A nanobody against a Bacillales thioredoxin family protein

The starting design is a 126-residue nanobody (VHH) that rests all three CDR loops on a thioredoxin family protein from Bacillales. Nothing here is measured: every structure and every effect on binding is a computed prediction.

Target sequence: MGSAKSSASSLISLDSQKFEKYIKEKENIWVYIGRPTCDECDRFSPVLKEVLKENNKQIYYYNTDKARKENEQEMVNQLNKLGVKTVPTMINFKNGKVINTVVGYQDKVSLEKLLKD

Starting design: DVQLVESGGGLVQAGGSLRVSCAASGRTSSIYAIGWFRQAPGKEREFVAAIIWIGDDTYYADSVKGRFTISRDSAKNTVYLQMNSLKPEDTAVYYCAAISTNQIGLPSDEKYYNYWGQGTQVTVSS

Computed backbone of the complex, before any changes:
Amino acid sequence: MGSAKSSASSLISLDSQKFEKYIKEKENIWVYIGRPTCDECDRFSPVLKEVLKENNKQIYYYNTDKARKENEQEMVNQLNKLGVKTVPTMINFKNGKVINTVVGYQDKVSLEKLLKD
Amino acid sequence: DVQLVESGGGLVQAGGSLRVSCAASGRTSSIYAIGWFRQAPGKEREFVAAIIWIGDDTYYADSVKGRFTISRDSAKNTVYLQMNSLKPEDTAVYYCAAISTNQIGLPSDEKYYNYWGQGTQVTVSS
Repeated sequence: MGSAKSSASSLISLDSQKFEKYIKEKENIWVYIGRPTCDECDRFSPVLKEVLKENNKQIYYYNTDKARKENEQEMVNQLNKLGVKTVPTMINFKNGKVINTVVGYQDKVSLEKLLKD
Repeated sequence: DVQLVESGGGLVQAGGSLRVSCAASGRTSSIYAIGWFRQAPGKEREFVAAIIWIGDDTYYADSVKGRFTISRDSAKNTVYLQMNSLKPEDTAVYYCAAISTNQIGLPSDEKYYNYWGQGTQVTVSS
């Protein structure tokens, strides 16, 4: 529905199957791993969306509340393989490999530096 | 940090009912889930039930499904475990535990729980 919803254009929803697929296909992507039921994520997400919008960028969003409801074990196995134990976390993949993992809240200045390109 | 205090344990006859409570205090906005675990003498601690703090999704061990109900009173930062149709096998120390909002994990797996209460004894006489 609404292509007009403000958050949809900067964060692209990513489920577990697509996440695995993009890694196998050696995509160059950023993935934000978080959930609405996390207070730190709730503070972080608006800042991330603002930076993305200001820089006309999109990244993927792996919502762990949705992933948990879909298949909890698949989510835990996937994130364990990536070494992700907490949210919010951002991961940069290049050629299907993790090149940067950013754990926790990041302010606007830090995000702008991380998302340069 | 989060502090958890259990209450409401006691002695009850088989077939009876008991409600235990878990009162959370401190940084309660940092709670993702509250779970109940129990440990009988000489046995490993086992999962009983859990509730997600926001949204109220619930999880139950197969052994208690249909007999136990977990619920939350957000105004009081308290989680309840209503235990009906109690059996002697339900005798245990019942522990309340919490997962922090920044944790990834399974609500039924005790290794993901960051905070633990001291426990409350539930004894079911045959």

Numbering runs sequentially along each chain and follows no antibody scheme. In CDR1, Tyr32 lies against target Arg35 and Thr37 and hydrogen-bonds to Arg68. CDR2 gathers around target Arg68: Ile52 rests on it, Tyr59 hydrogen-bonds to it, and Asp57 forms salt bridges with it and Lys69. Nearby, binder Ile54 touches target Thr37.

In CDR3, the backbones of Thr101 and Gln103 hydrogen-bond to target Arg35, while Asn102 and Ile104 pair their main chains with target Val87 and Lys85, respectively. The Ile104 side chain sits among target Leu79 and Val84 through Val87, and binder Leu106 covers target Glu72 and Val76.

1. Carrying Ser29Ala, Ile52Thr, Ile104Val and Leu106Trp, the nanobody is predicted to bind more weakly than the starting design. The mutant has no reliable pose, so its contacts are unknown. Smaller residues at 52 and 104 may loosen packing on target Arg68 and around Leu79, and tryptophan may crowd target Val76, but these effects cannot be separated.

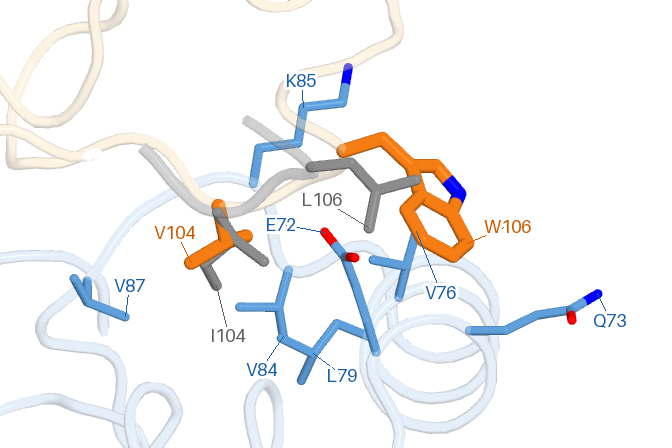
Ile104Val and Leu106Trp, old side chains in gray and new in orange, with target residues including Glu72, Val76 and Leu79 in blue. Throughout, dashed lines are the polar contacts of just the one model drawn; the text counts only contacts that most of the models share.

2. The computed effect of Asn102Gly on binding is negative. Asparagine pairs its backbone with target Val87, whereas the mutant cannot be placed with confidence. Glycine has the atoms for that bond, but its flexibility may leave the loop less ready to form it.

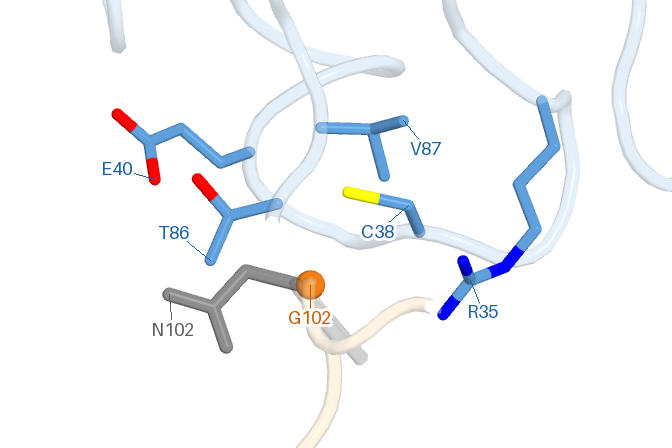
Asn102Gly beside target Arg35, Thr86 and Val87.

3. For Leu106Glu, the predicted consequence is a loss in complex formation. Leucine's contact with target Glu72 and Val76 gives way to an uncertain pose. A carboxylate probably suits neither the acidic neighbour nor the nonpolar one.

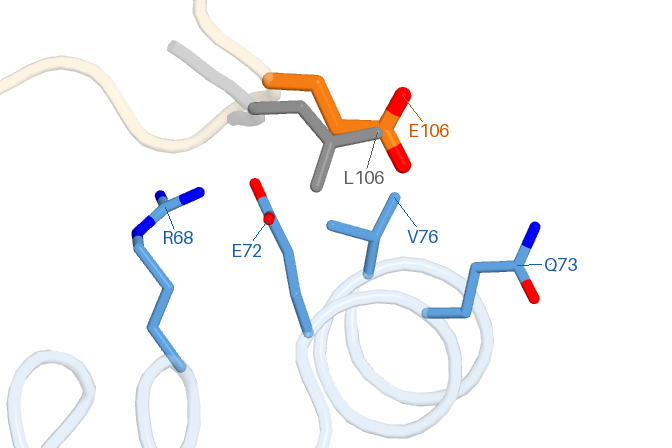
Leu106Glu with target Glu72, Gln73 and Val76.

4. The mutant with Tyr32Ser, Ile54Ser, Glu110Arg and Tyr112Phe is expected to bind more loosely than the starting design. No dependable pose emerges. Binder positions 110 and 112 have little contact to lose, so a likelier cause is shrinking the side chains that meet target Arg35, Thr37 and Arg68.

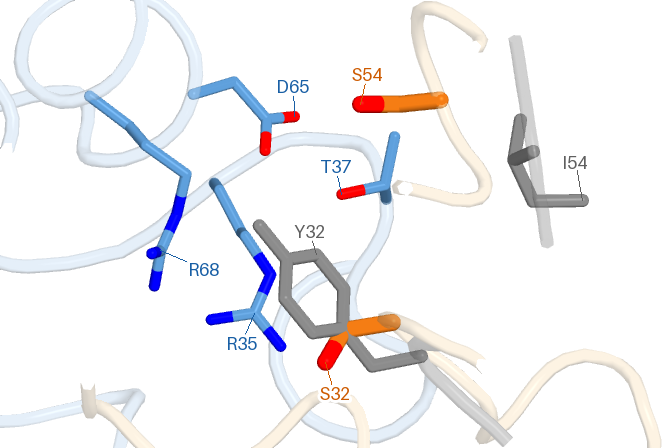
Tyr32Ser and Ile54Ser near target Arg35, Thr37 and Arg68.

5. With Thr101Lys and Ile104Asp, the nanobody is modelled as a weaker binder than the starting design. Its placement is unresolved. Aspartate would bring charge into isoleucine's nonpolar seat by target Leu79 and Val87, and lysine may be too long for threonine's place against target Cys38 and Asp39.

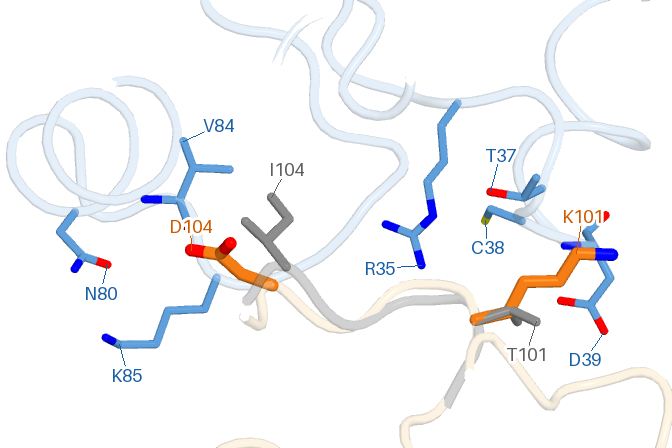
Thr101Lys and Ile104Asp, laid onto the earlier design's pose, with target Cys38, Asp39, Val84 and Lys85.

6. Together, Arg27Tyr, Tyr32Asn, Ile104Val and Tyr112Leu have a negative predicted effect on binding, so the starting design stays. The new contacts cannot be read reliably. Binder Arg27 and Tyr112 are peripheral, which points tentatively to the lost ring against target Arg35 or the shorter side chain near target Leu79.

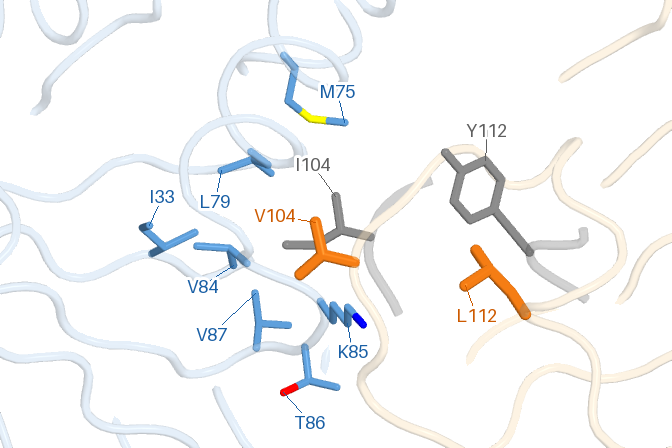
Ile104Val and Tyr112Leu with target Met75, Leu79 and Val87.

7. Ile52Tyr and Pro107Ile bring a large predicted gain in complex formation. Tyr52 keeps the packing against target Arg68 and adds a hydrogen bond to Glu72. Where proline only grazes that glutamate, Ile107 bonds to it through its backbone, plausibly because replacing proline frees an amide NH. Elsewhere, binder Thr101 gains a bond to the target Thr37 backbone and Ile104 reaches target Thr64, while Tyr59 loses its bond to target Arg68. Neither edit is tested alone, and both carry forward in the best design so far.

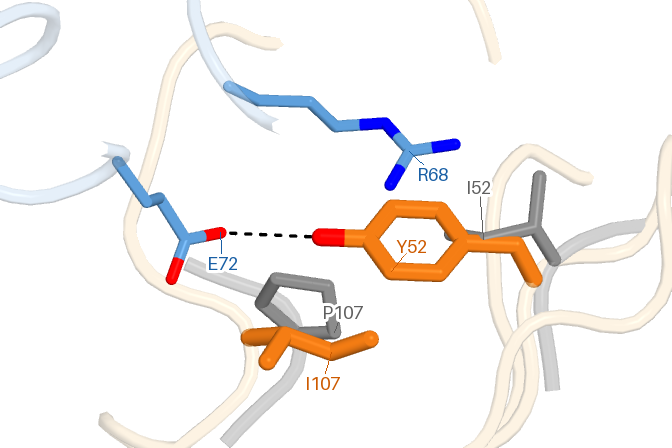
Ile52Tyr and Pro107Ile facing target Arg68 and Glu72.

8. The Ile54Trp and Gln103Ala mutant is expected to bind about on par with the best design so far, and is not kept. Tryptophan rests on target Thr37 as isoleucine does, alanine retains the backbone bond to target Arg35, and binder Tyr32 adds a bond to target Asp65. Position 103 appears to work mainly through its main chain.

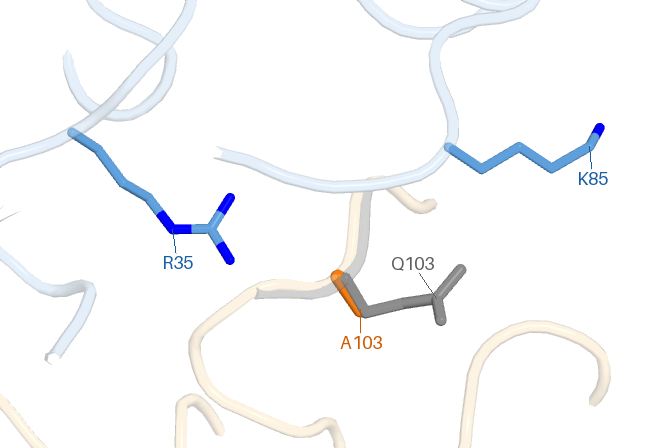
Gln103Ala with target Arg35 and Lys85.

9. Carrying Ile104Leu alone, the nanobody is predicted to bind far more weakly than the best design so far. Leucine keeps isoleucine's neighbours and the backbone bond to target Lys85, and also touches Val84. Binder Thr101 loses its bond to target Thr37, while Tyr32 gains one to target Asp65. These small shifts do not explain so large a drop; isoleucine's β-branched shape may fit or brace the loop better.

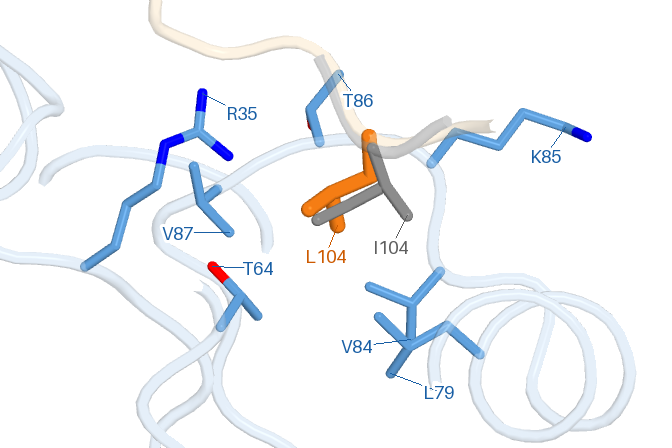
Ile104Leu among target Thr64, Leu79, Val84 and Val87.

10. The modelled effect of Thr101Leu and Leu106Arg on binding is strongly negative, and no trustworthy pose remains. Leucine lacks the hydroxyl that bonds to the target Thr37 backbone. Arginine might pair with target Glu72, but may be a poor substitute for compact nonpolar contact with Val76.

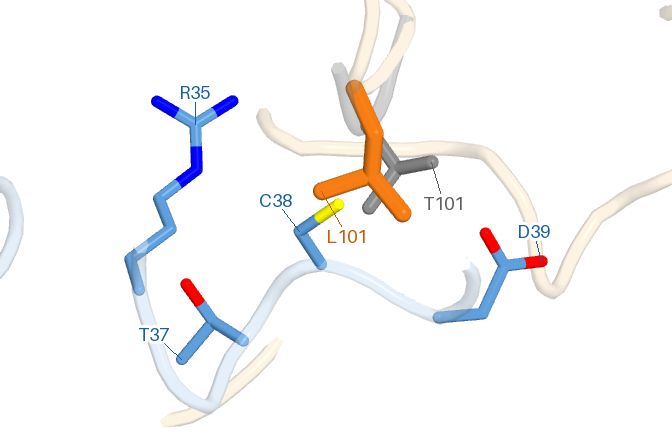
Thr101Leu, laid onto the earlier design's pose, beside target Thr37, Cys38 and Asp39.

11. Ser30Thr, Tyr32Glu, Ile54Lys and Tyr59Leu give a computed loss in binding. Glu32 makes a salt bridge with target Arg35 but gives up tyrosine's packing there and its bond to Arg68. Lys54 still touches target Thr37, and Thr30 and Leu59 make no lasting contact. Binder Thr101 and Ile104 also let go of target Thr37 and Thr64, respectively. The new charge pair apparently cannot offset the losses.

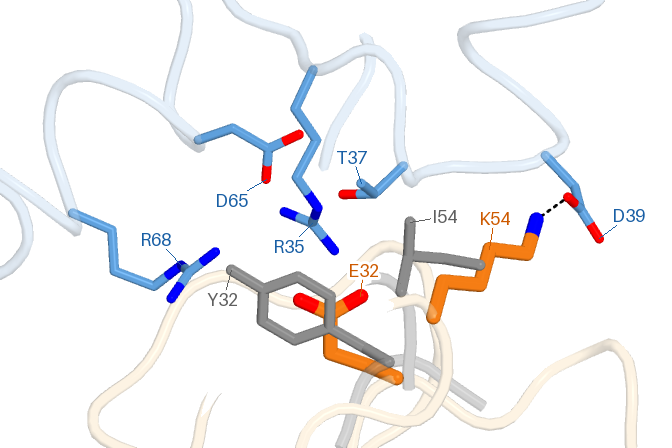
Tyr32Glu and Ile54Lys near target Arg35, Thr37 and Arg68.

12. The Thr101Asn mutant is expected to bind more tightly than the best design so far. Asparagine preserves threonine's bonds to target Arg35 and Thr37, adds one to the Asp39 backbone and lies against Cys38. Its amide, which both donates and accepts hydrogen bonds, seems well matched to this loop's exposed main chain. The edit carries forward.

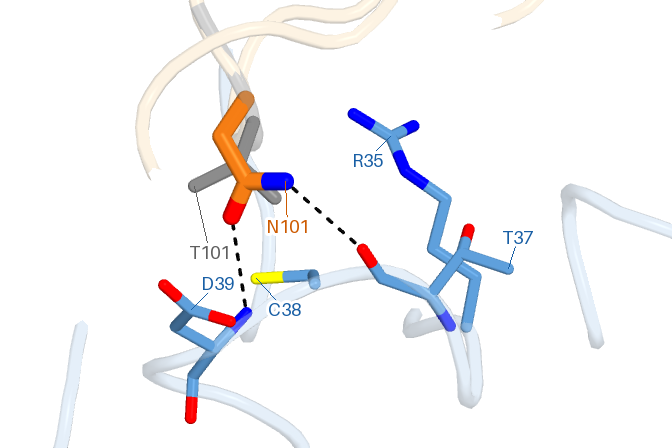
Thr101Asn with target Arg35, Thr37, Cys38 and Asp39.

13. With Ser29Arg and Ile107His, predicted binding is little different from that of the best design so far, and neither edit is kept. Arg29 turns a glancing contact with target Asp39 into a salt bridge. His107 keeps isoleucine's contacts with target Glu72 and adds a side-chain bond, and binder Tyr32 bonds to target Asp65. The cost of stripping water from these polar groups may cancel their benefit.

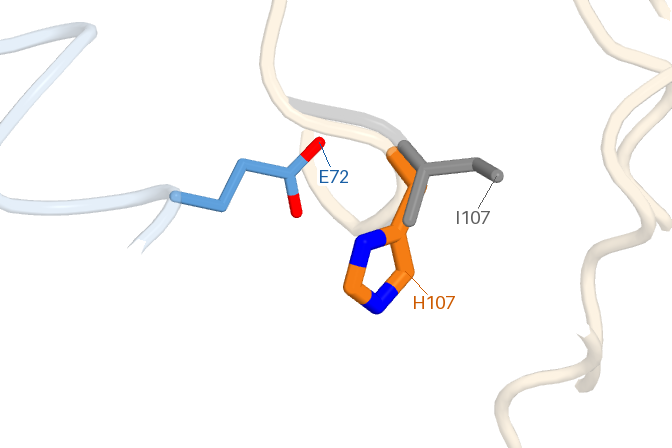
Ile107His beside target Glu72.

14. The computed effect of Tyr52Glu and Gly105Asn on binding is sharply negative. Glu52 hardly reaches target Arg68 and loses the bond to Glu72, which may repel it. Asn105 hydrogen-bonds to target Arg68, where glycine merely brushes Glu72 and Val76. However, binder Ile54 leaves target Thr37, Asp57 loses its salt bridge to target Arg68, and Gln103 its bond to target Arg35, suggesting a wider disturbance.

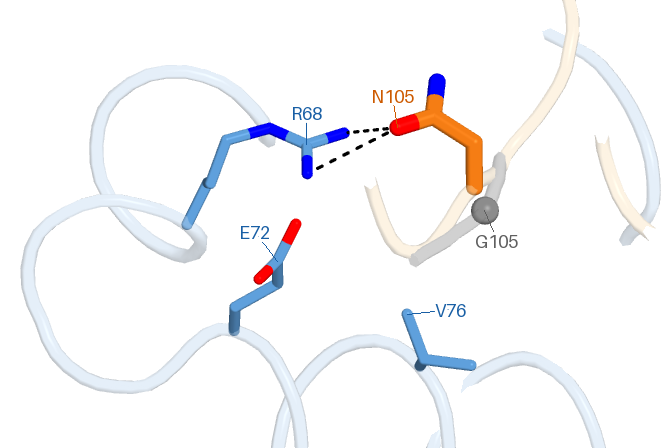
Gly105Asn with target Arg68, Glu72 and Val76.

15. Tyr32Val, Asp57Ala, Ile104Leu and Leu106Ile cause a large predicted loss in complex formation, leaving the pose in doubt. The first two remove groups that bond to target Arg68, and the others reshape side chains lying on target Leu79 and Val76. Ile104Leu is costly alone and may account for much of this.

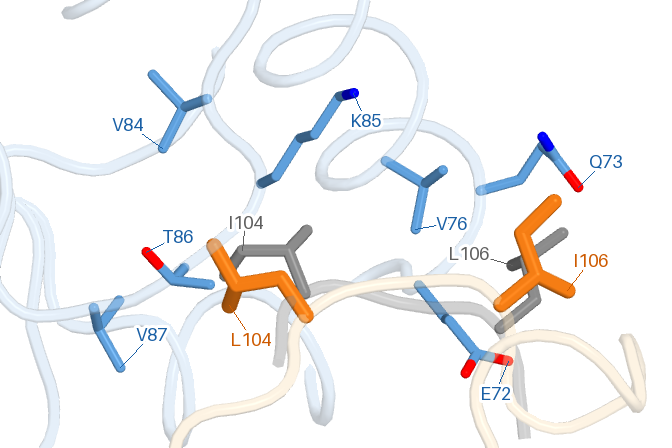
Ile104Leu and Leu106Ile near target Glu72, Val76, Val84 and Val87.

16. The mutant with Tyr32His, Ile54Ser, Gly55Asp and Ser100Gly is modelled as tighter than the best design so far, and all four edits carry forward. Asp55 forms salt bridges with target Arg68 and Lys69, where glycine has no stable contact. His32 stays against target Arg35 without tyrosine's bond to Arg68, Ser54 still meets target Thr37, and position 100 remains marginal. Binder Tyr112 also settles on target Val76. The added acid is the likeliest contributor, though no mutant isolates it.

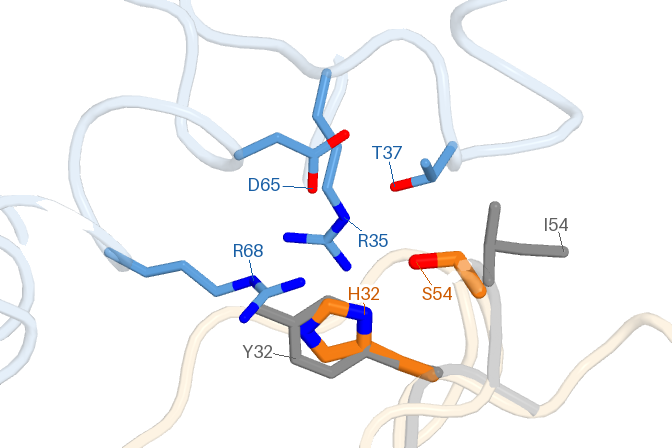
Tyr32His and Ile54Ser with target Arg35, Thr37 and Arg68.

17. Carrying His32Glu and Gly105Lys, the nanobody is predicted to be a much weaker binder than the best design so far. Glu32 again trades ring packing on target Arg35 for a salt bridge, and Lys105, like glycine, only skims the target helix. Binder Gln103 loses its bond to target Arg35, and Ile104 and Tyr112 lift off target Val87 and Val76, respectively. A side chain at 105 may distort CDR3, though either edit could be responsible.

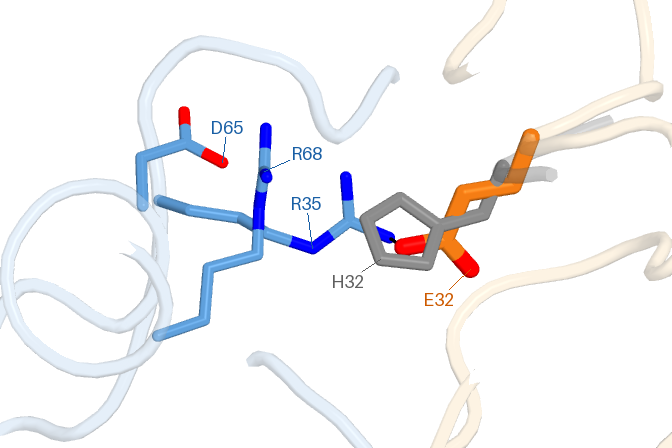
His32Glu beside target Arg35, Asp65 and Arg68.

18. The predicted effect of Asn102Tyr on binding is negative, and the edit is dropped. Tyrosine keeps the main-chain bond to target Val87 but loses asparagine's packing on Thr86 and Val87, and binder Tyr112 leaves target Val76. The ring may be too bulky to lie where asparagine does.

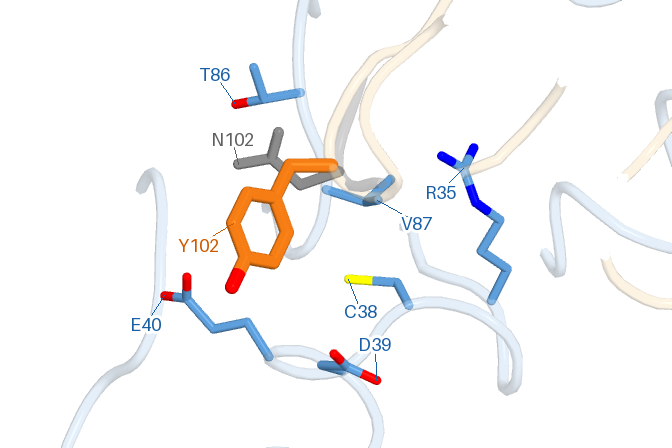
Asn102Tyr with target Glu40, Thr86 and Val87.

The best design overall is mutant 16, which carries Tyr32His, Ile52Tyr, Ile54Ser, Gly55Asp, Ser100Gly, Thr101Asn and Pro107Ile. Its interface is modelled with confidence, and it is predicted to bind far better than the starting design.

Final design: DVQLVESGGGLVQAGGSLRVSCAASGRTSSIHAIGWFRQAPGKEREFVAAIYWSDDDTYYADSVKGRFTISRDSAKNTVYLQMNSLKPEDTAVYYCAAIGNNQIGLISDEKYYNYWGQGTQVTVSS

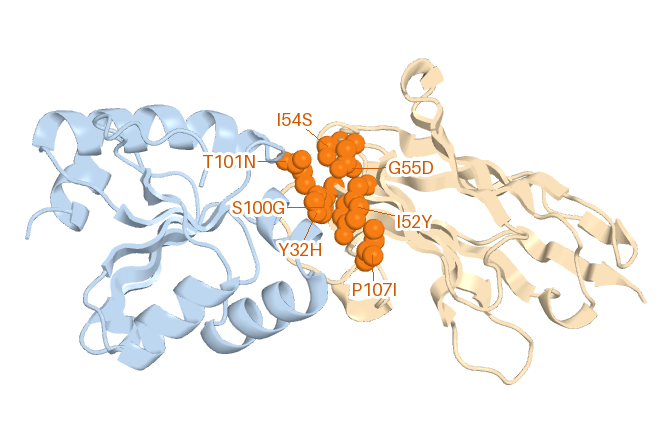
The whole final complex, with the target in pale blue, the binder in pale orange and side chains that differ from the start as orange spheres.

Against this target, the predictions favor a CDR3 whose backbone bonds to target Arg35, Lys85 and Val87, supported by closely fitted side chains. These are asparagine at 101 for the target's Thr37 to Asp39 backbone, asparagine at 102, isoleucine at 104 beside target Leu79, and leucine at 106 over target Val76. Around target Arg68, Lys69 and Glu72, they favor tyrosine at binder position 52, aspartate at 55 and a residue with a free backbone NH at 107, although each arrives with other edits. A ring at binder position 32 appears to suit target Arg35, while positions 54 and 103 seem more tolerant.

The predictions argue against replacing binder Ile104, even with leucine, against glycine or tyrosine at 102, and against glutamate at 106. Less directly, combined edits also disfavor glutamate at 32 or 52, lysine or leucine at 101, and replacing Gly105. An extra salt bridge or hydrogen bond is not expected to help when it costs existing packing or backbone bonds.